# A helical minibinder against archaeal GMP synthase subunit B

The binder covers a patch of strands, loops and flanking helices on subunit B of an archaeal glutamine-hydrolyzing GMP synthase. The surface mixes nonpolar side chains with charged ones and exposed backbone groups.

Target sequence: MPPMSVNDKMRSISEALKERDSALVAFSGGVDSSVLAALAYRALGNYAIAVTADSPTLAPGELECAKEVAKEIGIEHIIITYDELDEPEFAKNPVERCYYCKKGLVRELKKIAEKCGINTIIEGTNLSDLKGHRPGHRAVTEGGVYNPFVEFGVTKEEIREMARELGLSVADKPSMACLSSRIPYGQAITHEALGRVGKAEAYLQSLGFNVVRVRDHNGIARIEIMPDEMARFLGMREAVASRLKSFGFSYVTLDLMGFRSGSMDEILPENITKH

Starting binder, 94 residues: GERDMRELRRLFSQVAKKHREVVDQGDLRKIAKIWALKRAFRLARRGEVGWDEVERLLEIILEDVEAELNSDASYELARLIREFIRKVREYMRQ

The predicted pose of the binder on its target:
Amino acid sequence: MPPMSVNDKMRSISEALKERDSALVAFSGGVDSSVLAALAYRALGNYAIAVTADSPTLAPGELECAKEVAKEIGIEHIIITYDELDEPEFAKNPVERCYYCKKGLVRELKKIAEKCGINTIIEGTNLSDLKGHRPGHRAVTEGGVYNPFVEFGVTKEEIREMARELGLSVADKPSMACLSSRIPYGQAITHEALGRVGKAEAYLQSLGFNVVRVRDHNGIARIEIMPDEMARFLGMREAVASRLKSFGFSYVTLDLMGFRSGSMDEILPENITKH
Amino acid sequence: GERDMRELRRLFSQVAKKHREVVDQGDLRKIAKIWALKRAFRLARRGEVGWDEVERLLEIILEDVEAELNSDASYELARLIREFIRKVREYMRQ
């Protein structure tokens, strides 16, 4: 038996969605959820809705990206607020924090589905996502959420191909990490820490440091940038230190090892670099 | 007849589309009402609920829209809903 083509998988997913009468898509605006939303809209039209949670852990610009992609697809799109810090188990920042975050998100999506009479919640976890530590997927599975990409064995590479076939602007968009990943496990996550990290990363991106992370060690900023950008960065050191202190950091430091893709395996929902 | 059902489906689609343009997508109360209409319309086409339920939901949504006529789009939505109600009533008399 020859393996199913990408087009065969798209057709199978569309047929499965048509049988569900209605669907609520957990929609982040990343490539996975965008392909899923496009397929749901294609299959269900007026009976598909995309829901995005606006939260303190969302990186700057991601909400606007989600709005733009939903408009591109044409799917009905609503935005809810969800504060992960209302979950005490998440705020403690255990290694399992993504389980608690996703559990709370699924609970909120179920409220919307029940109020609207929508009988299926769908989420864009793919086969490649299941090959690592994935506590968030356990919460999604326990919530009874449908994962068509898992059911039909769709890989990340196949999702990007689907995105190109569908003409989606996000086909090559890199995965964006939850801001909680900037806080070391075991250090409590607070609104203040998420706020200063988000502002710091946005500021550094505005200076042209597009591959950047600001790790928050109880108010000490540990900046990770590409090694070939460090000379330029040091030329700006006084402005950078002053601005980050205005966001609430007490000390500003540069990580001499720079950005390490292996340390970034917490990027939700993507597993681009897992060590 | 088939022609009458095609007209009802056309009006349903026009109302659903215009409603998305008019209603604040953060207003879950109004969003839930249009979803109730969508569900009732599908069930009525299947013969599983009466068309009087579709009429009732359209009247509820019309009342909400007429309370907040604040744009050309909201006036058009009200017009489409009134036309849809008329066609549902006409269909029920057959």

All structures and binding effects here are computed estimates that await experimental testing. Each variant is built on, and compared with, the parent sequence, meaning the best design so far.

## Around target D21, Y47 and E76

The first variant changes R to M at position 42, in the binder's second helix, and predicted affinity rises sharply. The arginine lies against target D21 and Y47, forming a salt bridge with D21 and a hydrogen bond to its backbone. Methionine gives up both polar links but still rests on both residues, which suggests that nonpolar packing matters more here than charge pairing. M42 joins the parent sequence.

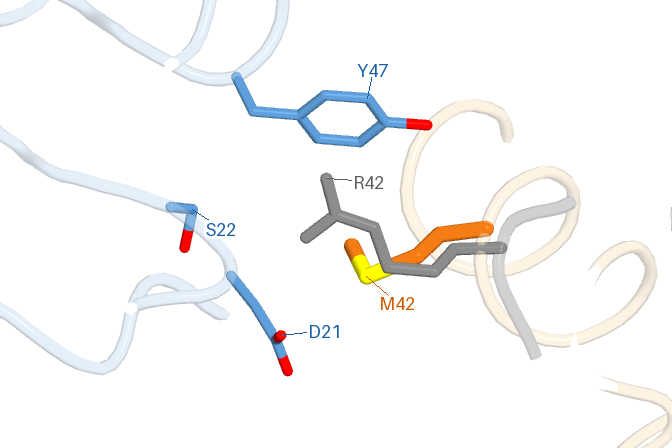
R to M at binder position 42 near target D21, S22 and Y47, with the old side chain gray, the new one orange and target residues blue. These views use one predicted model apiece and draw its polar contacts as dashes; the text counts only contacts that most of the models share.

With F to W at position 12, in the first helix, the modelled interaction gets much weaker. The phenylalanine sits against target N46 and Y47, whereas the tryptophan variant cannot be placed reliably on the target. The double ring may be too bulky for the space, and F12 stays.

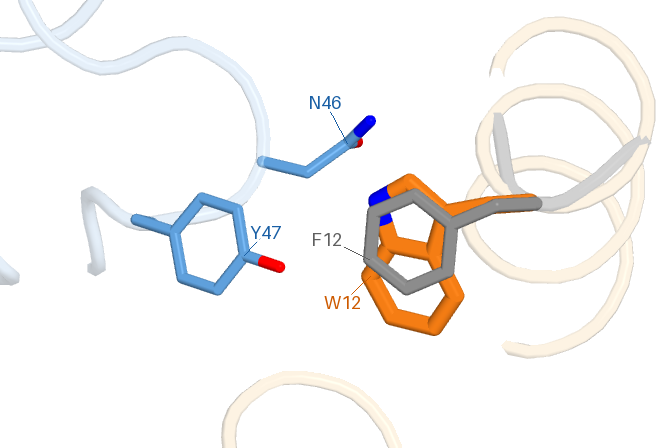
F to W at position 12, overlaid on the parent's pose beside target N46 and Y47.

Changing R to K at position 20, further along that helix, underperforms in silico. Both side chains hydrogen-bond to the backbone of target G74 and lie against target E76, so the contacts do not explain the drop. The parent sequence keeps R20.

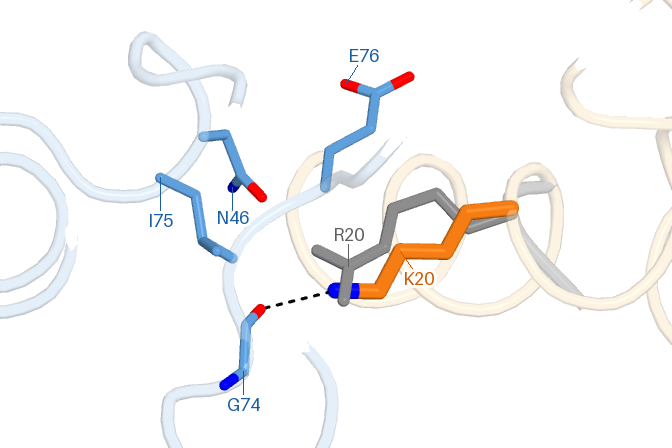
R to K at position 20, with target N46, G74, I75 and E76.

The next variant combines F to M at position 12, R to K at position 29 and W to Y at position 35. Predicted affinity falls steeply, and no dependable binding mode emerges. In the parent, F12 meets target N46 and Y47, and R29 grazes target K115. Binder W35 spreads across target Y47, A48, I49, C116 and I118 while hydrogen-bonding to E76. Shrinking that ring is a plausible cause, but the three substitutions cannot be separated, and none is kept.

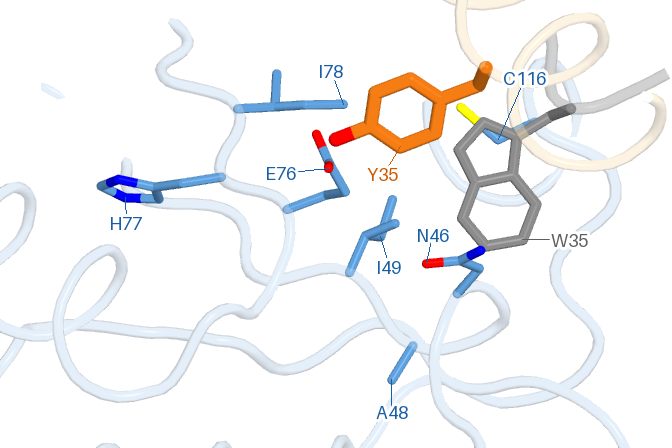
W to Y at position 35, among target residues including A48, I49, E76 and C116.

A variant with F to I at position 41 underperforms badly in silico and is set aside. This second-helix phenylalanine only brushes target Y47, yet with isoleucine the binder's placement becomes uncertain. So light a contact hardly explains the result, though the ring may support the binder's own fold.

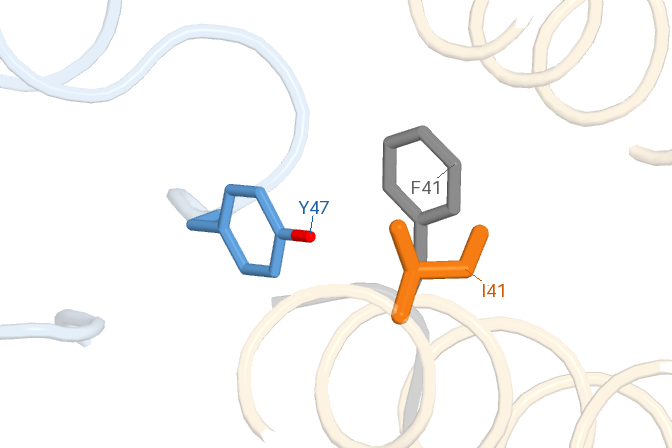
F to I at position 41, superimposed on the parent's pose next to target Y47.

When A to L at position 16, I to M at position 31 and F to W at position 41 come together, the modelled interaction weakens greatly. All three original residues make glancing contacts: A16 with target N46, I31 with target E76, I78 and C116, and F41 with target Y47. The variant has no convincing docked arrangement. Longer or bulkier side chains could crowd the interface, although no single one can be blamed. The parent sequence is unchanged.

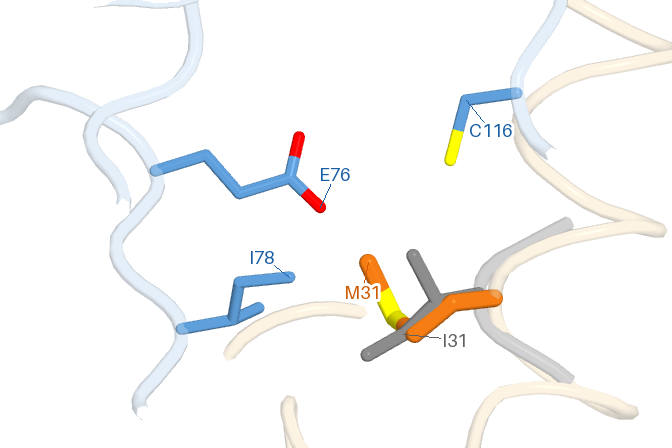
I to M at position 31, overlaid on the parent's pose with target E76, I78 and C116.

On its own, W to F at position 35 makes predicted affinity fall a long way. Phenylalanine still reaches target I49, C116 and I118 and touches E76, but it loses Y47 and A48 and has no ring NH to donate a hydrogen bond to E76. Elsewhere, binder Q25 gains a backbone-to-backbone hydrogen bond with target I79, while binder R39 loses its bond to the backbone of target C116. Tryptophan's breadth and its donor probably both count, and W35 is retained.

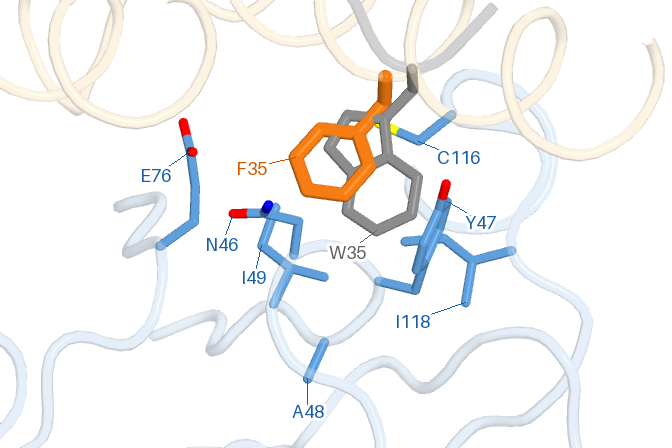
W to F at position 35, with target N46, Y47, A48, I49, E76, C116 and I118.

Substituting M to L at position 42 leaves predicted affinity about level. Leucine covers target D21 and Y47 just as methionine does, consistent with a site that suits nonpolar side chains of about this size. The parent sequence continues with M42.

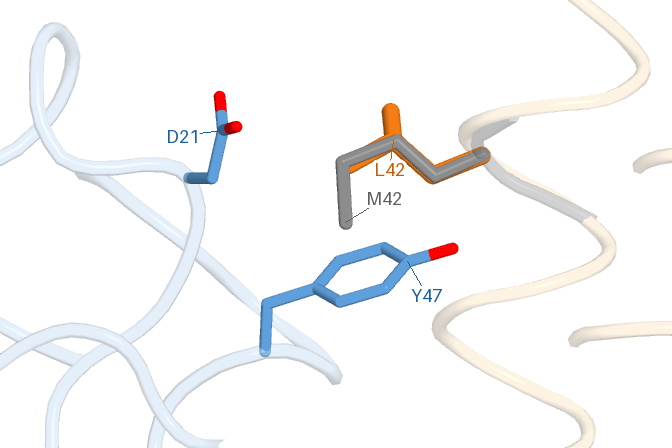
M to L at position 42, beside target D21 and Y47.

One helical turn along, R to V at position 46 makes the modelled interaction far weaker. Arginine forms a salt bridge with target D21, whereas valine finds no lasting partner and the binder docks differently. With position 42 now neutral, this remaining bridge to D21 may help fix the helix's orientation. R46 stays.

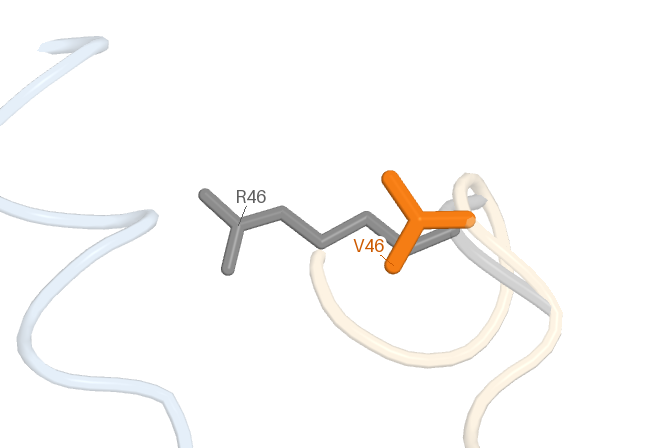
R to V at position 46, with the parent binder laid onto the new pose and no target residue near enough to draw.

The variant with F to H at position 12 performs much like its parent in silico. Histidine keeps the contact with target Y47 and drops the one with N46. Set beside the tryptophan result, this suggests that a single ring is enough and a larger one fits poorly. F12 remains in the parent sequence.

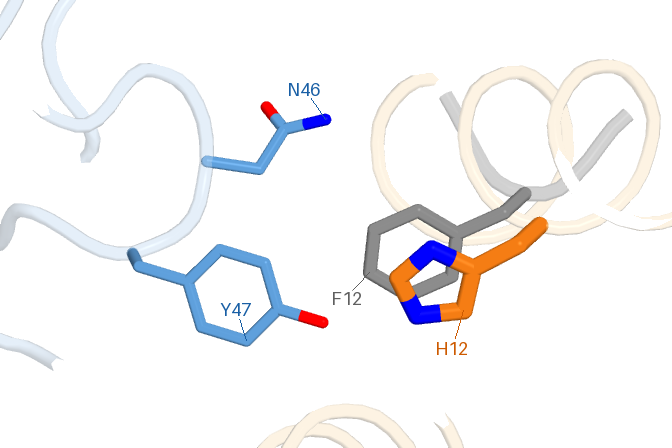
F to H at position 12, next to target N46 and Y47.

## The target's G74–I79 stretch and the rim around K115

Combining R to F at position 20, L to K at position 28 and R to A at position 39 sends predicted affinity sharply down. In the parent, R20 bonds to the backbone of target G74 and lies on E76, while L28 rests on target I112 and K115. R39 bonds to the backbone of target C116 and touches G117. The variant yields no trustworthy pose, so the loss cannot be traced to one site, and all three substitutions are dropped.

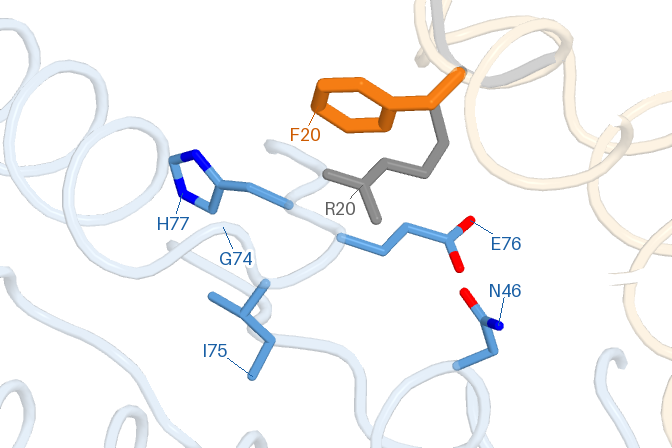
R to F at position 20, superimposed on the parent's pose near target N46 and G74 through H77.

Taken alone, L to K at position 28 underperforms in silico. The leucine's packing against target I112 and K115 disappears, and the binder adopts another pose in which the lysine just skims target N210. A positive charge probably suits this spot poorly, between an isoleucine and another lysine. L28 is kept.

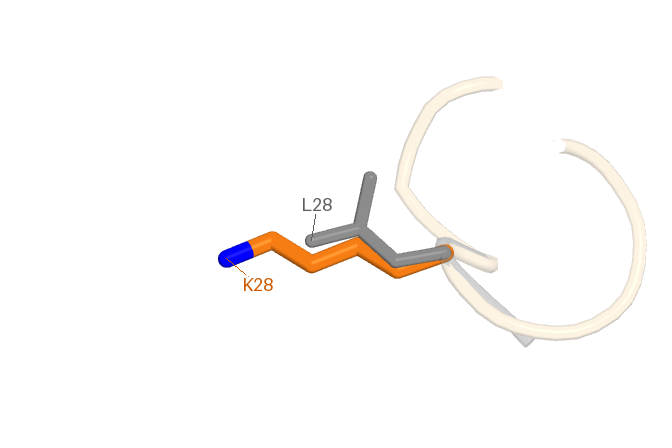
L to K at position 28, with the parent binder overlaid on the new pose and no target residue within drawing range.

After Q to S at position 25, in the loop between the binder's first two helices, the modelled interaction is essentially unchanged. Either residue lies against target I78, so the longer side chain seems to add little in this background. The parent sequence retains Q25.

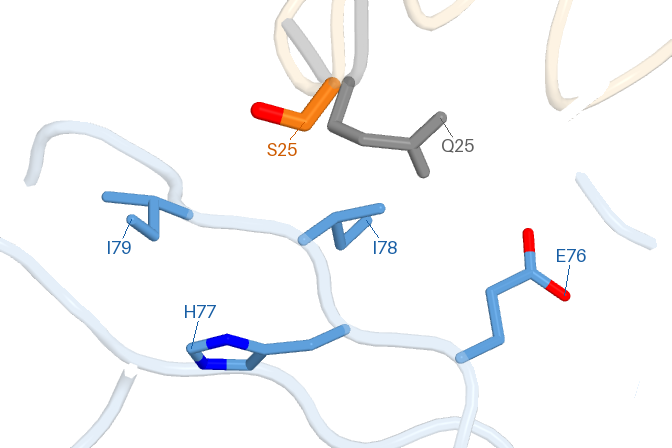
Q to S at position 25, alongside target E76, H77, I78 and I79.

Another variant carries R to N at position 20, K to I at position 38 and R to Y at position 46. It underperforms by a wide margin in silico, with no reliable placement, and is not carried forward. Besides replacing R20 at target G74 and E76, it removes the charges behind the salt bridges from K38 to target E76 and from R46 to target D21. The parent's K38 also hydrogen-bonds to the backbone of target N46, and meets Y47 through packing and a backbone hydrogen bond. Lost charge pairing is a reasonable explanation, but the share due to K38 is not isolated.

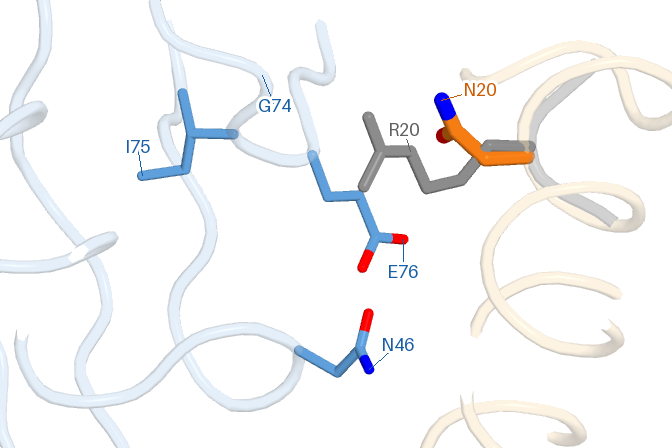
R to N at position 20, laid onto the parent's pose with target N46, G74, I75 and E76.

With R to Q at position 20, R to T at position 39 and L to A at position 57, predicted affinity rises. Q20 stays against target E76 without the bond to G74. T39 gives up target C116 and G117 for a faint contact with Y47. Position 57, in the third helix, has no persistent target contact either way. Meanwhile, binder Q25 gains a hydrogen bond to target H77 and a backbone-to-backbone bond with I79. Closer pairing with this strand may contribute, though the I79 bond does not rescue the F35 variant. All three substitutions enter the parent sequence as a set.

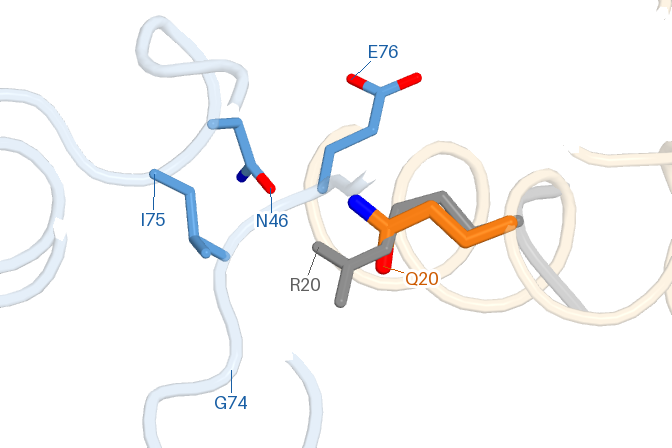
R to Q at position 20, with target N46, G74, I75 and E76.

Changing Q to R at position 20 in this new parent makes the modelled interaction much weaker. Glutamine's contact with target E76 gives way to a complex that cannot be positioned with confidence. This isolates position 20: alongside T39 and A57, glutamine is strongly favored, and it stays. Since arginine docks in the earlier parent, its effect apparently depends on position 39, position 57 or both.

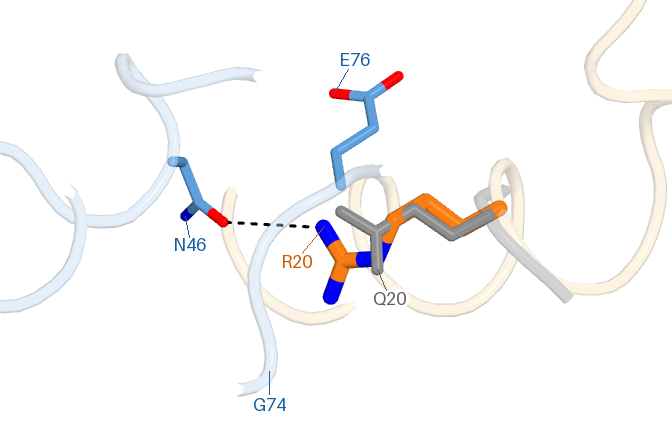
Q to R at position 20, near target N46, G74 and E76.

A variant with R to E at position 29, in the second helix, outperforms its parent in silico. The arginine only just reaches target K115, and glutamate holds no consistent target contact. Binder W35 also picks up packing against target S22. Replacing a positive charge near K115 with a negative one may ease repulsion, though no new salt bridge appears. E29 is carried forward.

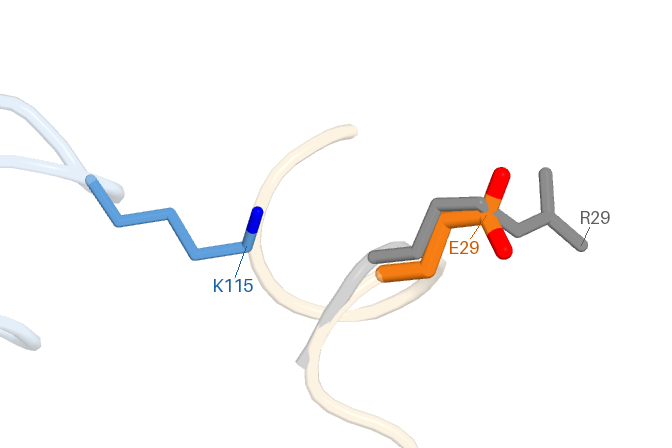
R to E at position 29, with target K115.

## The interface as a whole

The best design overall carries Q20, E29, T39, M42 and A57. Its predicted affinity is far above that of the start, and its interface is modelled with confidence.

Final sequence: GERDMRELRRLFSQVAKKHQEVVDQGDLEKIAKIWALKTAFMLARRGEVGWDEVERALEIILEDVEAELNSDASYELARLIREFIRKVREYMRQ

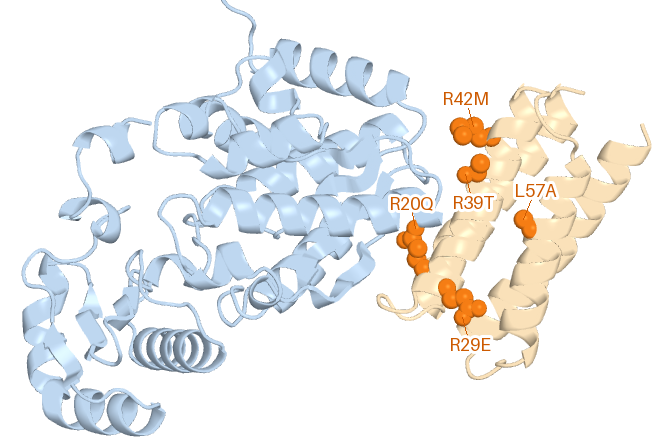
The whole final complex, with the target pale blue, the binder pale orange and side chains that differ from the start as orange spheres.

The predictions favor a tryptophan at binder position 35, spanning the target surface from Y47 and I49 to C116 and I118 while hydrogen-bonding to E76. Around target Y47, they prefer methionine or leucine at position 42 and a single ring, phenylalanine or histidine, at position 12. Binder R46 and K38 supply positive partners for target D21 and E76, although only R46 is tested alone. Along the target's G74–I79 stretch, they favor Q20 when T39 and A57 are present, with the binder's loop at position 25 hydrogen-bonded to the strand.

The changes to avoid, by the same predictions, are a smaller ring at position 35, tryptophan at 12, loss of the salt bridge at 46, and positive charge at 28 or 29 near target K115. Binder F41 is also best left in place, despite its slight contact with the target.